# Mutating a minibinder against a restriction-modification specificity subunit

The target is specificity subunit S of a bacterial type I restriction-modification system.

Target sequence: MNNWKKVKLSDIINFNPRETLPKGTLAKKIAMEKLEPFARDIPEFEYVKFKGGTKFRNGDTLIARITPSLENGKTAKVSLLDENEVGFGSTEFIVARAIEGISDENFVYYLMLDPSVREVAIKSMVGTSGRQRVQLDVVKNHEILCPPLDEQIQIGNILSAIDDKIENNKKINHHLVA

Starting binder sequence: MKAEELIKELKSDEPIDEKKLKKLLKQLKKALYIMLNAEDLDDPKARKKFDKAEKKIEKFHKELQKLNKKRKQ

In silico complex, binder last:
């Protein structure tokens, strides 16, 4: 019944996965300012020639690593790329990717919103005033009691269904105002 | 509002009161995070808290499954 196991976040999340995107490639860029506070969906991107920055794919969770963007809830799930497309954005993004067969991408998004995880990340910050950054190794080693993959999928589906309705309401209201 | 009524509203094409949706999301997230952060399930108080959170999520899941079965034809 309760096959939940204590794991480190890095046991179920691939943080900052390696991706290839040749310099000069015209690609979809998601800047930090495109992330809305505590909103799952990212509303838009810009086409920009890649010269550097953090790379990611659809399904990845982007987490701001720098103050005050992290504290302001700039954490979102990538959904506006094409299939197999590599996008890029701020060097201040941490990328959290689900591991096939081990974790669910919707579950990973909601896991990164856990106040305990967020507090660990915020308390780990080092740096000078106004430029403090998360120490990713501290986040990687944080432990949770983790459900098996099939329960992660069920939980992720439930939470994402509610968020889908919230996001749809925003789109309806936008059209009425415009 | 009962879970089954809220699930029915979630499946409709009509807008749902955003305050209700956010309240539901907050409640289910809270239940999830209680379970993820459980420390010692051998402690009876910790186990009771975990089981209560699990039941809240399972109740909503069961109601959602009923609606999905009706729509699969």
């Amino acid at each position: 019944m309760n096959n939940w196991k204590k794991v480190k976040l890095s046991d179920i999340i691939n943080f900052n996965p390696r991706e290839t995107l040749p310099k000069g490639t015209l690609a979809k860029k998601i800047a930090m300012e495109k992330l809305e506070p505590f909103a799952r969906d990212i509303p838009e991107f810009e086409y920009v020639k890649f010269k550097g920055g953090t790379k990611f794919r659809n399904g990845d969770t982007l987490i701001a690593r720098i103050t005050p963007s992290l504290e302001n809830g700039k954490t979102a799930k990538v959904s506006l790329l094409d299939e197999n497309e590599v996008g890029f954005g701020s060097t201040e993004f941490i990328v959290a990717r689900a591991i096939e067969g081990i974790s669910d991408e919707n579950f990973v998004y909601y896991l990164m919103l856990d106040p305990s995880v967020r507090e660990v990340a915020i308390k780990s910050m080092v740096g000078t005033s106004g430029r403090q950054r998360v120490q990713l190794d501290v986040v990687k080693n944080h432990e949770i009691l983790c459900p098996p993959l099939d329960e992660q999928i069920q939980i992720g589906n439930i939470l994402s269904a509610i968020d889908d309705k919230i996001e749809n309401n925003k789109k309806i209201n936008h059209h009425l105002v415009a | 509002m009962k879970a089954e009524e809220l699930i029915k509203e979630l499946k409709s094409d009509e807008p749902i009161d955003e305050k209700k949706l956010k309240k539901l999301l907050k409640q289910l997230k809270k239940a999830l995070y209680i379970m993820l952060n459980a420390e010692d399930l051998d402690d009876p108080k910790a186990r009771k808290k975990f089981d209560k959170a699990e039941k809240k999520i399972e109740k909503f899941h069961k109601e959602l499954q009923k609606l999905n079965k009706k729509r699969k034809q």

None of these binders has been made or tested, and every structure and outcome is a computed prediction.

## Design 1: S12Y+R47Q

The S12Y+R47Q mutant looks like a wash for predicted binding. The binder's S12, in the loop after helix 1, hydrogen-bonds through its backbone to target K165, while R47 in helix 3 only grazes target N2. Neither replacement keeps a steady contact, which suggests that the old interactions contribute little. The starting design remains the running best.

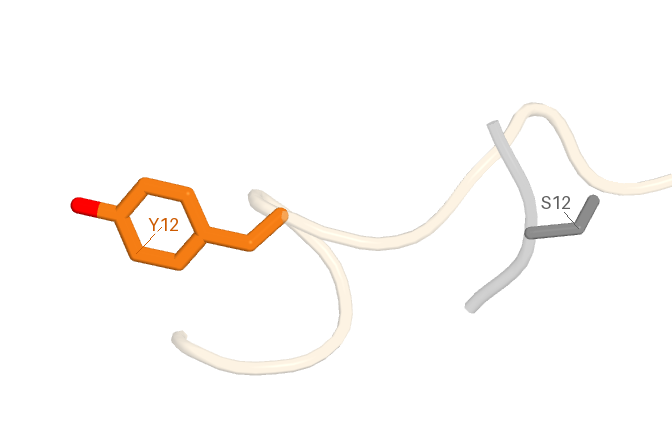
S12Y, with the old binder laid onto the new pose, in the close-up colours of gray for the old side chain, orange for the new and blue for target residues, none of which is near enough to draw here. Dashes in these pictures mark polar contacts in a single prediction; the text follows the consensus of the predictions, so the two can differ.

## Design 2: Y33F

With Y33F, the complex is predicted to form about as readily. In binder helix 2, Y33 rests against target Y110, L113, D114 and P115 and hydrogen-bonds to the Y110 backbone. Phenylalanine lacks the hydroxyl and loses Y110 but keeps the rest, while binder K22 picks up target I166. The ring probably matters more than the hydrogen bond. The running best keeps Y33.

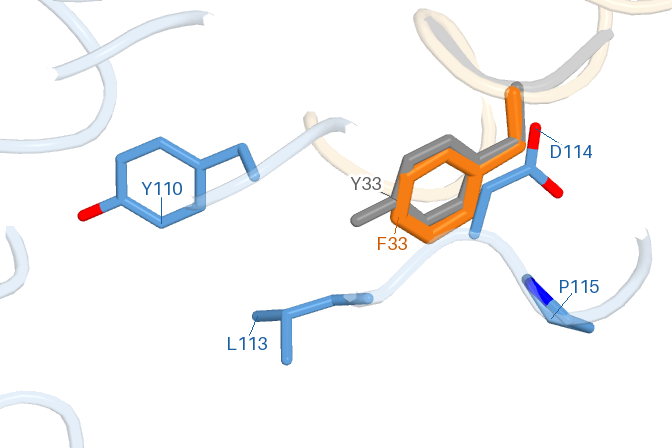
Y33F with target Y110, L113, D114 and P115.

## Design 3: K29I+F60L

K29I+F60L is expected to leave binding roughly as is. Binder K29 in helix 2 lies against target L159, and isoleucine adds target Y110. In helix 3, the smaller leucine gives up the contact between F60 and target I158. Elsewhere, binder I7 gains target N157, I158 and A161, while binder L24 loses target I162 and binder H61 loses target Q154. Gains and losses may cancel, and neither mutation is kept.

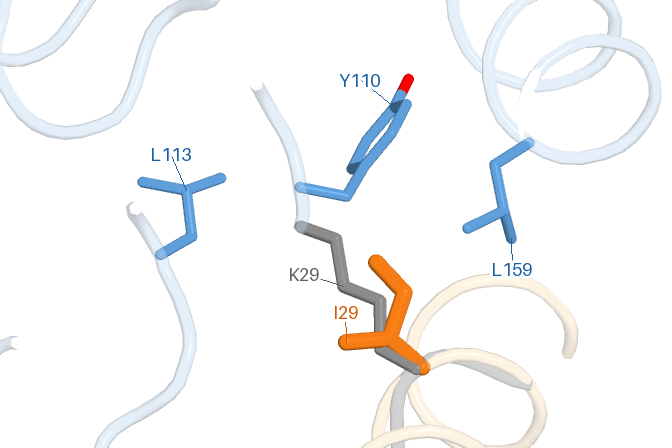
K29I with target Y110, L113 and L159.

## Design 4: L28K

The L28K mutant looks like a big step backward in predicted binding. Binder L28 in helix 2 only brushes target I158, L159 and I162, yet with lysine there the binder cannot be placed reliably. A likely reason is that a charge facing these hydrophobic residues would shed its surrounding water without finding a partner. Even a lightly touching position can be choosy about chemistry, and L28 stays.

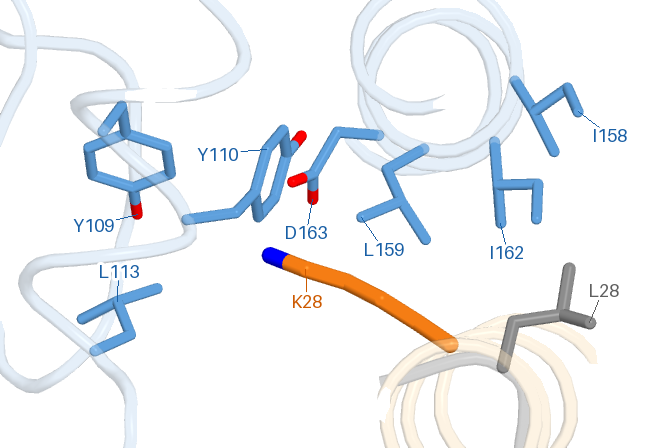
L28K, laid onto the earlier design's pose, with target Y109, Y110, L113, I158, L159, I162 and D163.

## Design 5: K29L

With K29L, the modelled complex forms about as readily as the running best. Like isoleucine, leucine at binder position 29 keeps target L159 and adds Y110, and binder E54 gains a hydrogen bond to target N2. The long carbon stem of lysine may already cover L159 well enough. The mutation is not carried forward.

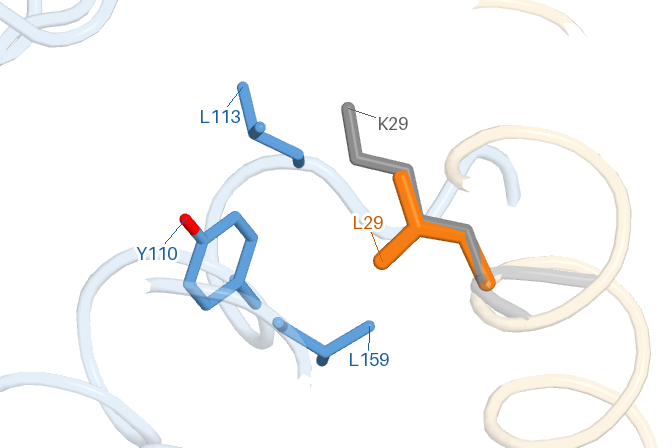
K29L with target Y110, L113 and L159.

## Design 6: L36K+R47L

L36K+R47L is expected to weaken binding severely. Binder L36, near the end of helix 2, nestles against target F107 and I144 and makes a backbone-to-backbone hydrogen bond with target L145. Binder R47 only skims target N2. The mutant has no dependable bound arrangement to inspect. A charge in the hydrophobic site of L36 is the likelier cause, although the pair does not isolate it. Both mutations are dropped.

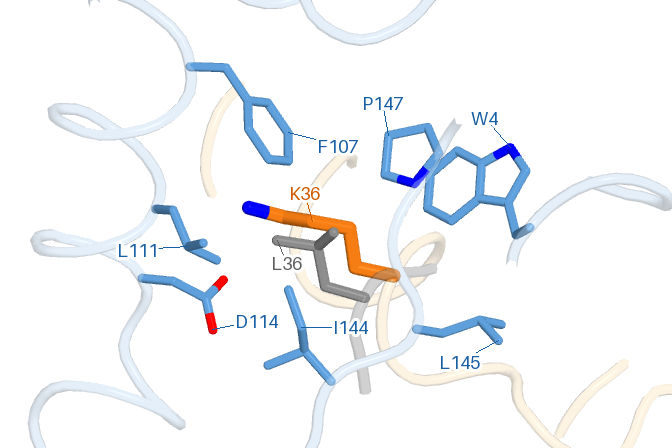
L36K with target W4, F107, L111, D114, I144, L145 and P147.

## Design 7: L21V+L25W

In the predictions, the L21V+L25W mutant looks like a step backward. Both positions are in binder helix 2. L21 spans target I162, K165 and I166, but the shorter valine reaches only I166. Tryptophan at 25 keeps target I162 and trades L159 for D163 and I166, and binder L24 loses I162. Thinner coverage of I162 or a bulky ring beside an acid could be responsible. The running best is unchanged.

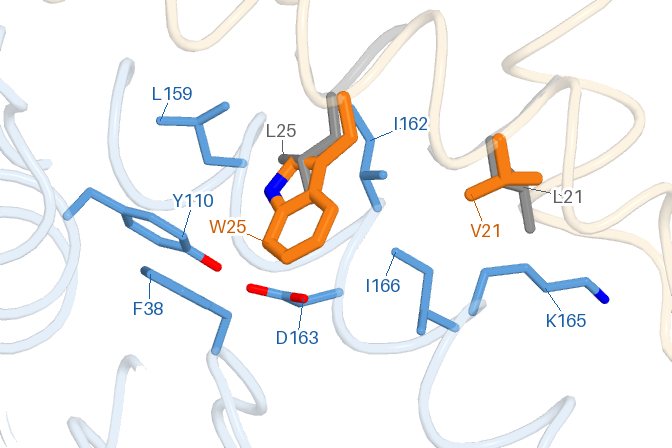
L21V+L25W with target F38, Y110, L159, I162, D163, K165 and I166.

## Design 8: L25K+E39V

With L25K+E39V, the complex is predicted to form more readily. Binder L25 touches target L159 and I162. Lysine gives up L159, keeps I162 and forms a salt bridge with target D163, a natural fit for a greasy stem with a charged tip. In the loop after helix 2, binder E39 has no steady partner, whereas valine settles against target K6 and I144.

Elsewhere, binder A3 gains target Q154 and I158, and binder I7 gains target N157. Binder L10, L24 and F60 lose target K165, I162 and I158, respectively. Either mutation could account for the improvement, and both pass into the new running best.

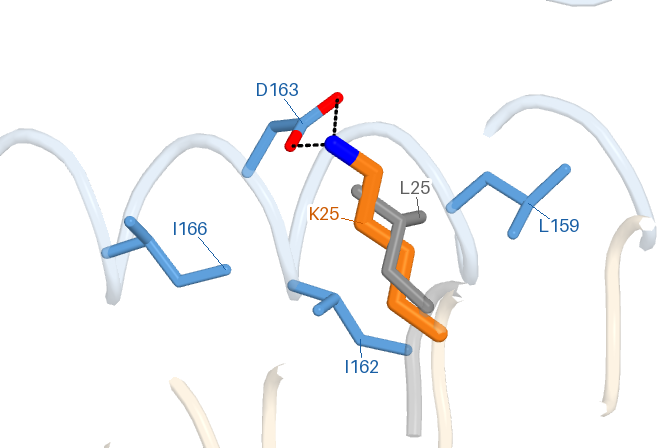
L25K with target L159, I162, D163 and I166.

## Design 9: I7V

I7V is expected to improve binding. Position 7 in binder helix 1 contacts target N157, I158 and A161 both before and after, so the contacts do not explain the gain. Valine is one carbon smaller and may sit more comfortably between the helices. The running best now carries I7V+L25K+E39V.

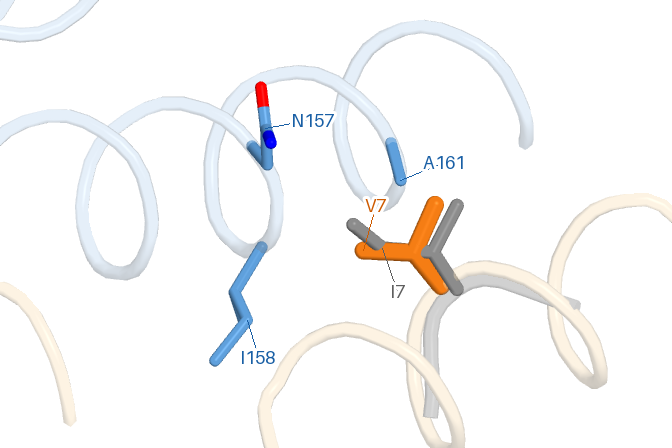
I7V with target N157, I158 and A161.

## Design 10: L28F

As modelled, the L28F mutant looks like a wash. Where binder L28 grazes target I158, L159 and I162, phenylalanine presses against I155 and L159. Binder F60 gains target I158 and I162, while binder L10 loses I162. Together with L28K, this suggests that the position needs hydrophobic character but gains little from extra bulk. The running best keeps leucine.

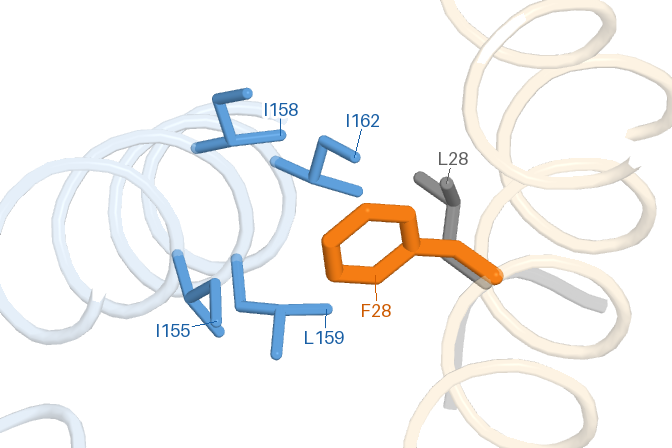
L28F with target I155, I158, L159 and I162.

## Design 11: L6F

With L6F, the complex is predicted to form much less readily. Binder L6 in helix 1 makes only glancing contact with target I158. Phenylalanine lies against target I162 instead, and the neighbouring binder V7 loses I158. The ring may disturb how helix 1 sits, though these small contact changes hardly account for so large a drop. L6 stays.

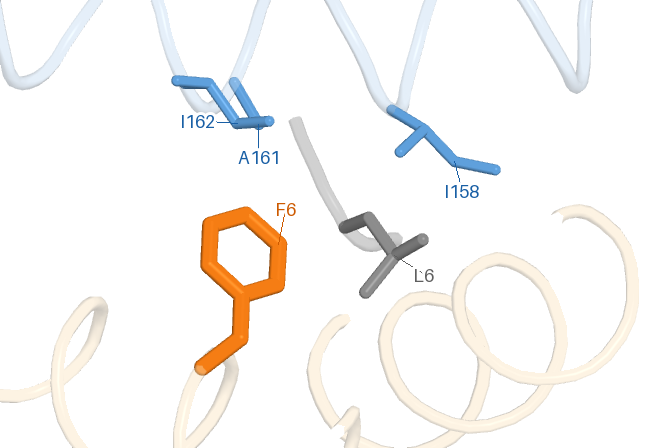
L6F, with the old binder laid onto the new pose, beside target I158, A161 and I162.

## Design 12: K29L

K29L, now made on the I7V+L25K+E39V background, is expected to weaken binding. Leucine again adds target Y110 to the L159 contact. Binder R71 also moves away from the like charge of target K165, which ought to help, so the contacts leave the result unexplained. The same mutation is neutral in design 5, a reminder that effects can depend on the surrounding sequence. K29 is retained.

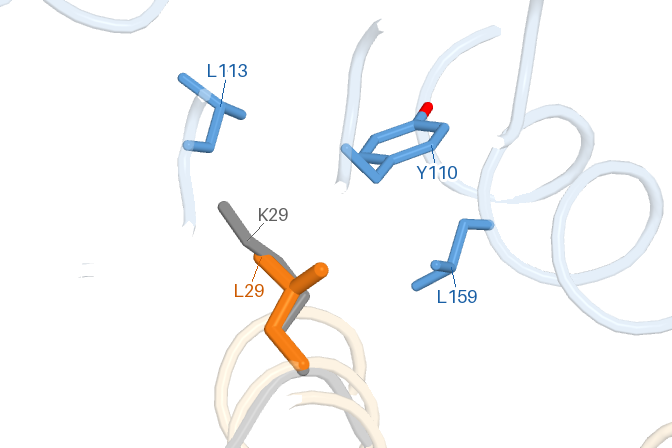
K29L with target Y110, L113 and L159.

## Design 13: I16V

The I16V mutant looks like a step backward for predicted binding. In the loop before binder helix 2, both residues lean on target K165 and hydrogen-bond through the backbone to target N169. With the partners unchanged, one can only guess that the extra carbon of isoleucine fills space or steadies the loop. The running best keeps I16.

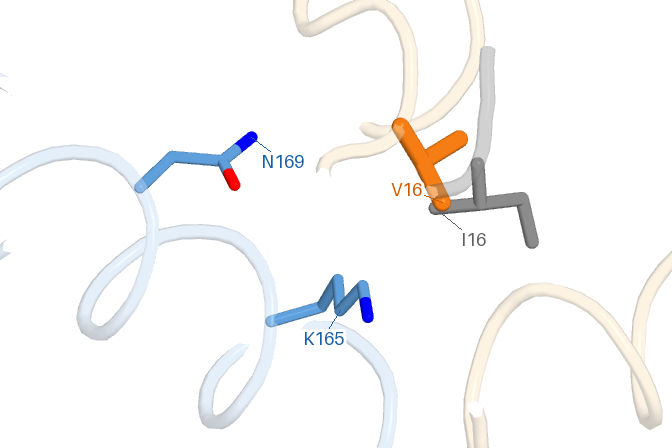
I16V with target K165 and N169.

## Design 14: K56F

With K56F, the modelled complex forms less readily. Neither residue at this position in binder helix 3 has a steady target contact, so the effect is presumably indirect. In helix 1, A3 loses target Q154 and I158, and V7 loses target N157. Binder E54 also approaches the like charge of target E151. These changes may outweigh the contacts that binder L10 and L24 regain with target K165 and I162. The mutation is dropped.

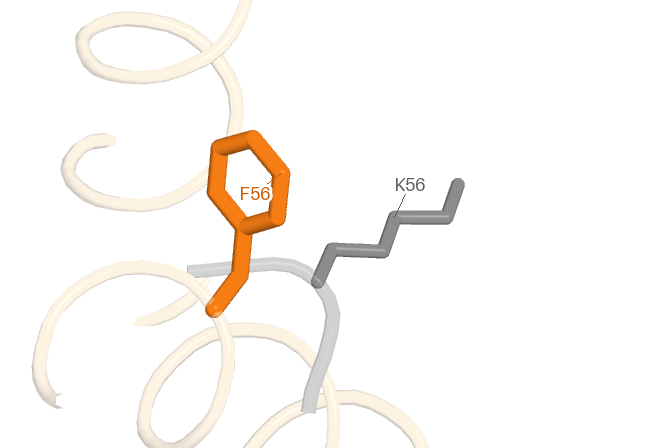
K56F, with no target residue near enough to draw.

## Design 15: N37R

N37R is expected to leave binding about as is. At the end of binder helix 2, N37 hydrogen-bonds to target D114 and S116. Arginine keeps a hydrogen bond to S116 and lies against it, but loses D114 and forms no salt bridge despite its charge. This polar spot seems to accept either side chain, and the running best keeps N37.

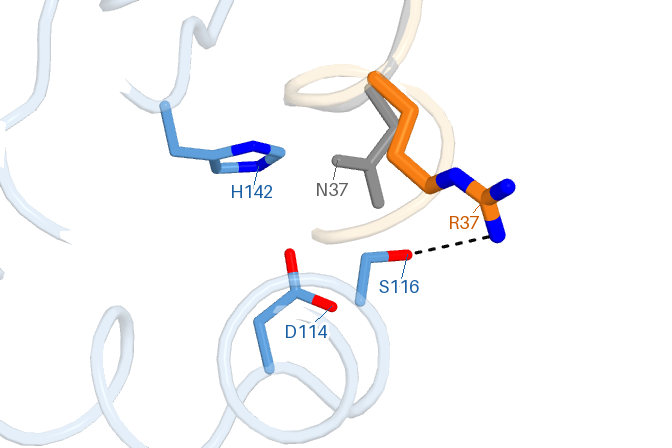
N37R with target D114, S116 and H142.

## Design 16: V39N+H61E

By prediction, the V39N+H61E mutant is a step backward. Asparagine in the binder loop loses valine's contact with target I144 and only skims target K6. In helix 3, glutamate touches target I158 as H61 does, but brings a charge to that hydrophobic residue. Binder L28 gains target L159, and binder L10 loses target I162. The result fits a preference for hydrophobic packing at 39, though H61E could also be responsible. Neither is kept.

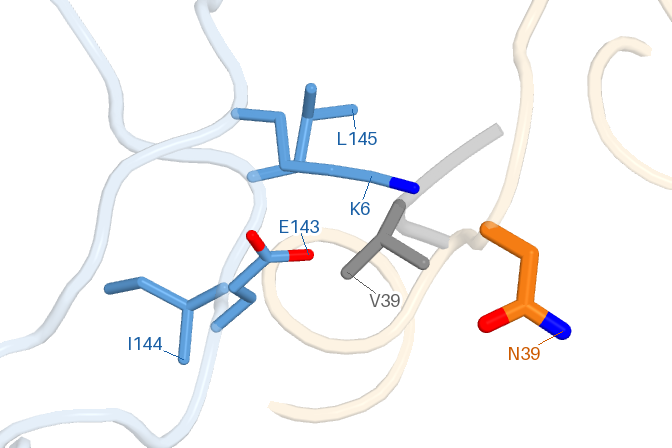
V39N with target K6, E143, I144 and L145.

## Design 17: K11W+A38Y

With K11W+A38Y, the complex is predicted to form far less readily. Binder K11 in helix 1 has no steady contact, and tryptophan merely brushes target A161. In the loop after helix 2, tyrosine loses the faint contact between binder A38 and target L145.

As with K56F, binder A3 loses target Q154 and I158, and binder V7 loses target N157. Meanwhile binder L24, F60 and H61 regain target I162, I158 and Q154, respectively. The rings may shift the binder without finding sites of their own, but their effects cannot be separated. Both are dropped.

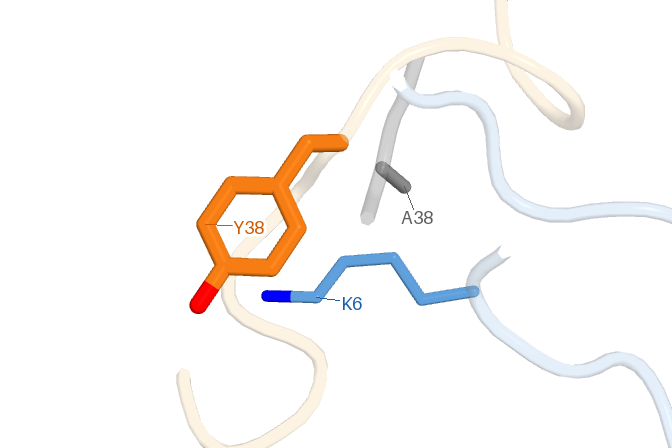
A38Y with target K6.

## The final design

The best design overall is design 9, which carries I7V+L25K+E39V. It is predicted to bind far better than the starting design, and its interface is modelled with confidence.

Final binder sequence: MKAEELVKELKSDEPIDEKKLKKLKKQLKKALYIMLNAVDLDDPKARKKFDKAEKKIEKFHKELQKLNKKRKQ

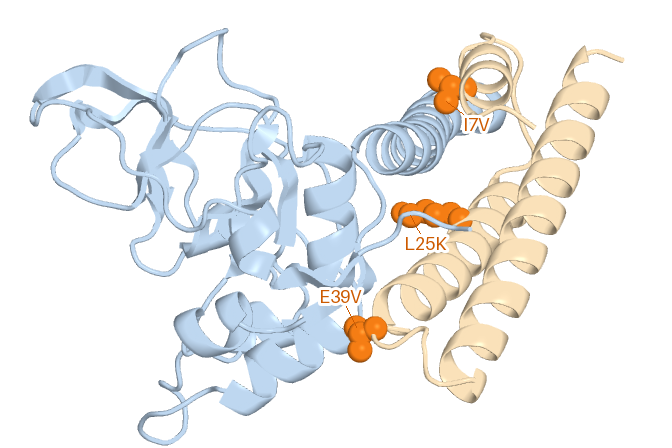
The whole final complex, with the target in pale blue, the binder in pale orange and the side chains changed by I7V+L25K+E39V as orange spheres.

## What this target wants from a binder

The predictions favor hydrophobic coverage of the target helix face formed by I155, I158, L159, I162 and I166. Binder A3, V7, L10, L21 and L32 line this helix, with valine preferred to isoleucine at 7 and leucine or phenylalanine tolerated at 28. Binder I16, preferred to valine, holds target K165 and N169. Lysines suit the margins, with binder K25 pairing with target D163 and binder K29 lying against target L159.

At the other end of the interface, binder M35, L36, V39, L41 and F50 cover target W4, F107, I144 and L145 with nonpolar side chains. Either aromatic ring tried serves at 33, beside target L113 and P115, as does either hydrogen-bond donor at 37, beside target S116. The evidence for K25, L21, L36 and V39 comes from paired mutations and is less direct.

The predictions disfavor a charge at binder position 28 and probably at 36, as well as shorter side chains at 16 and possibly 21. They also disfavor a bulky ring at 6 or 56, or rings at 11 and 38 together, each of which coincides with helix 1 losing contacts with the target.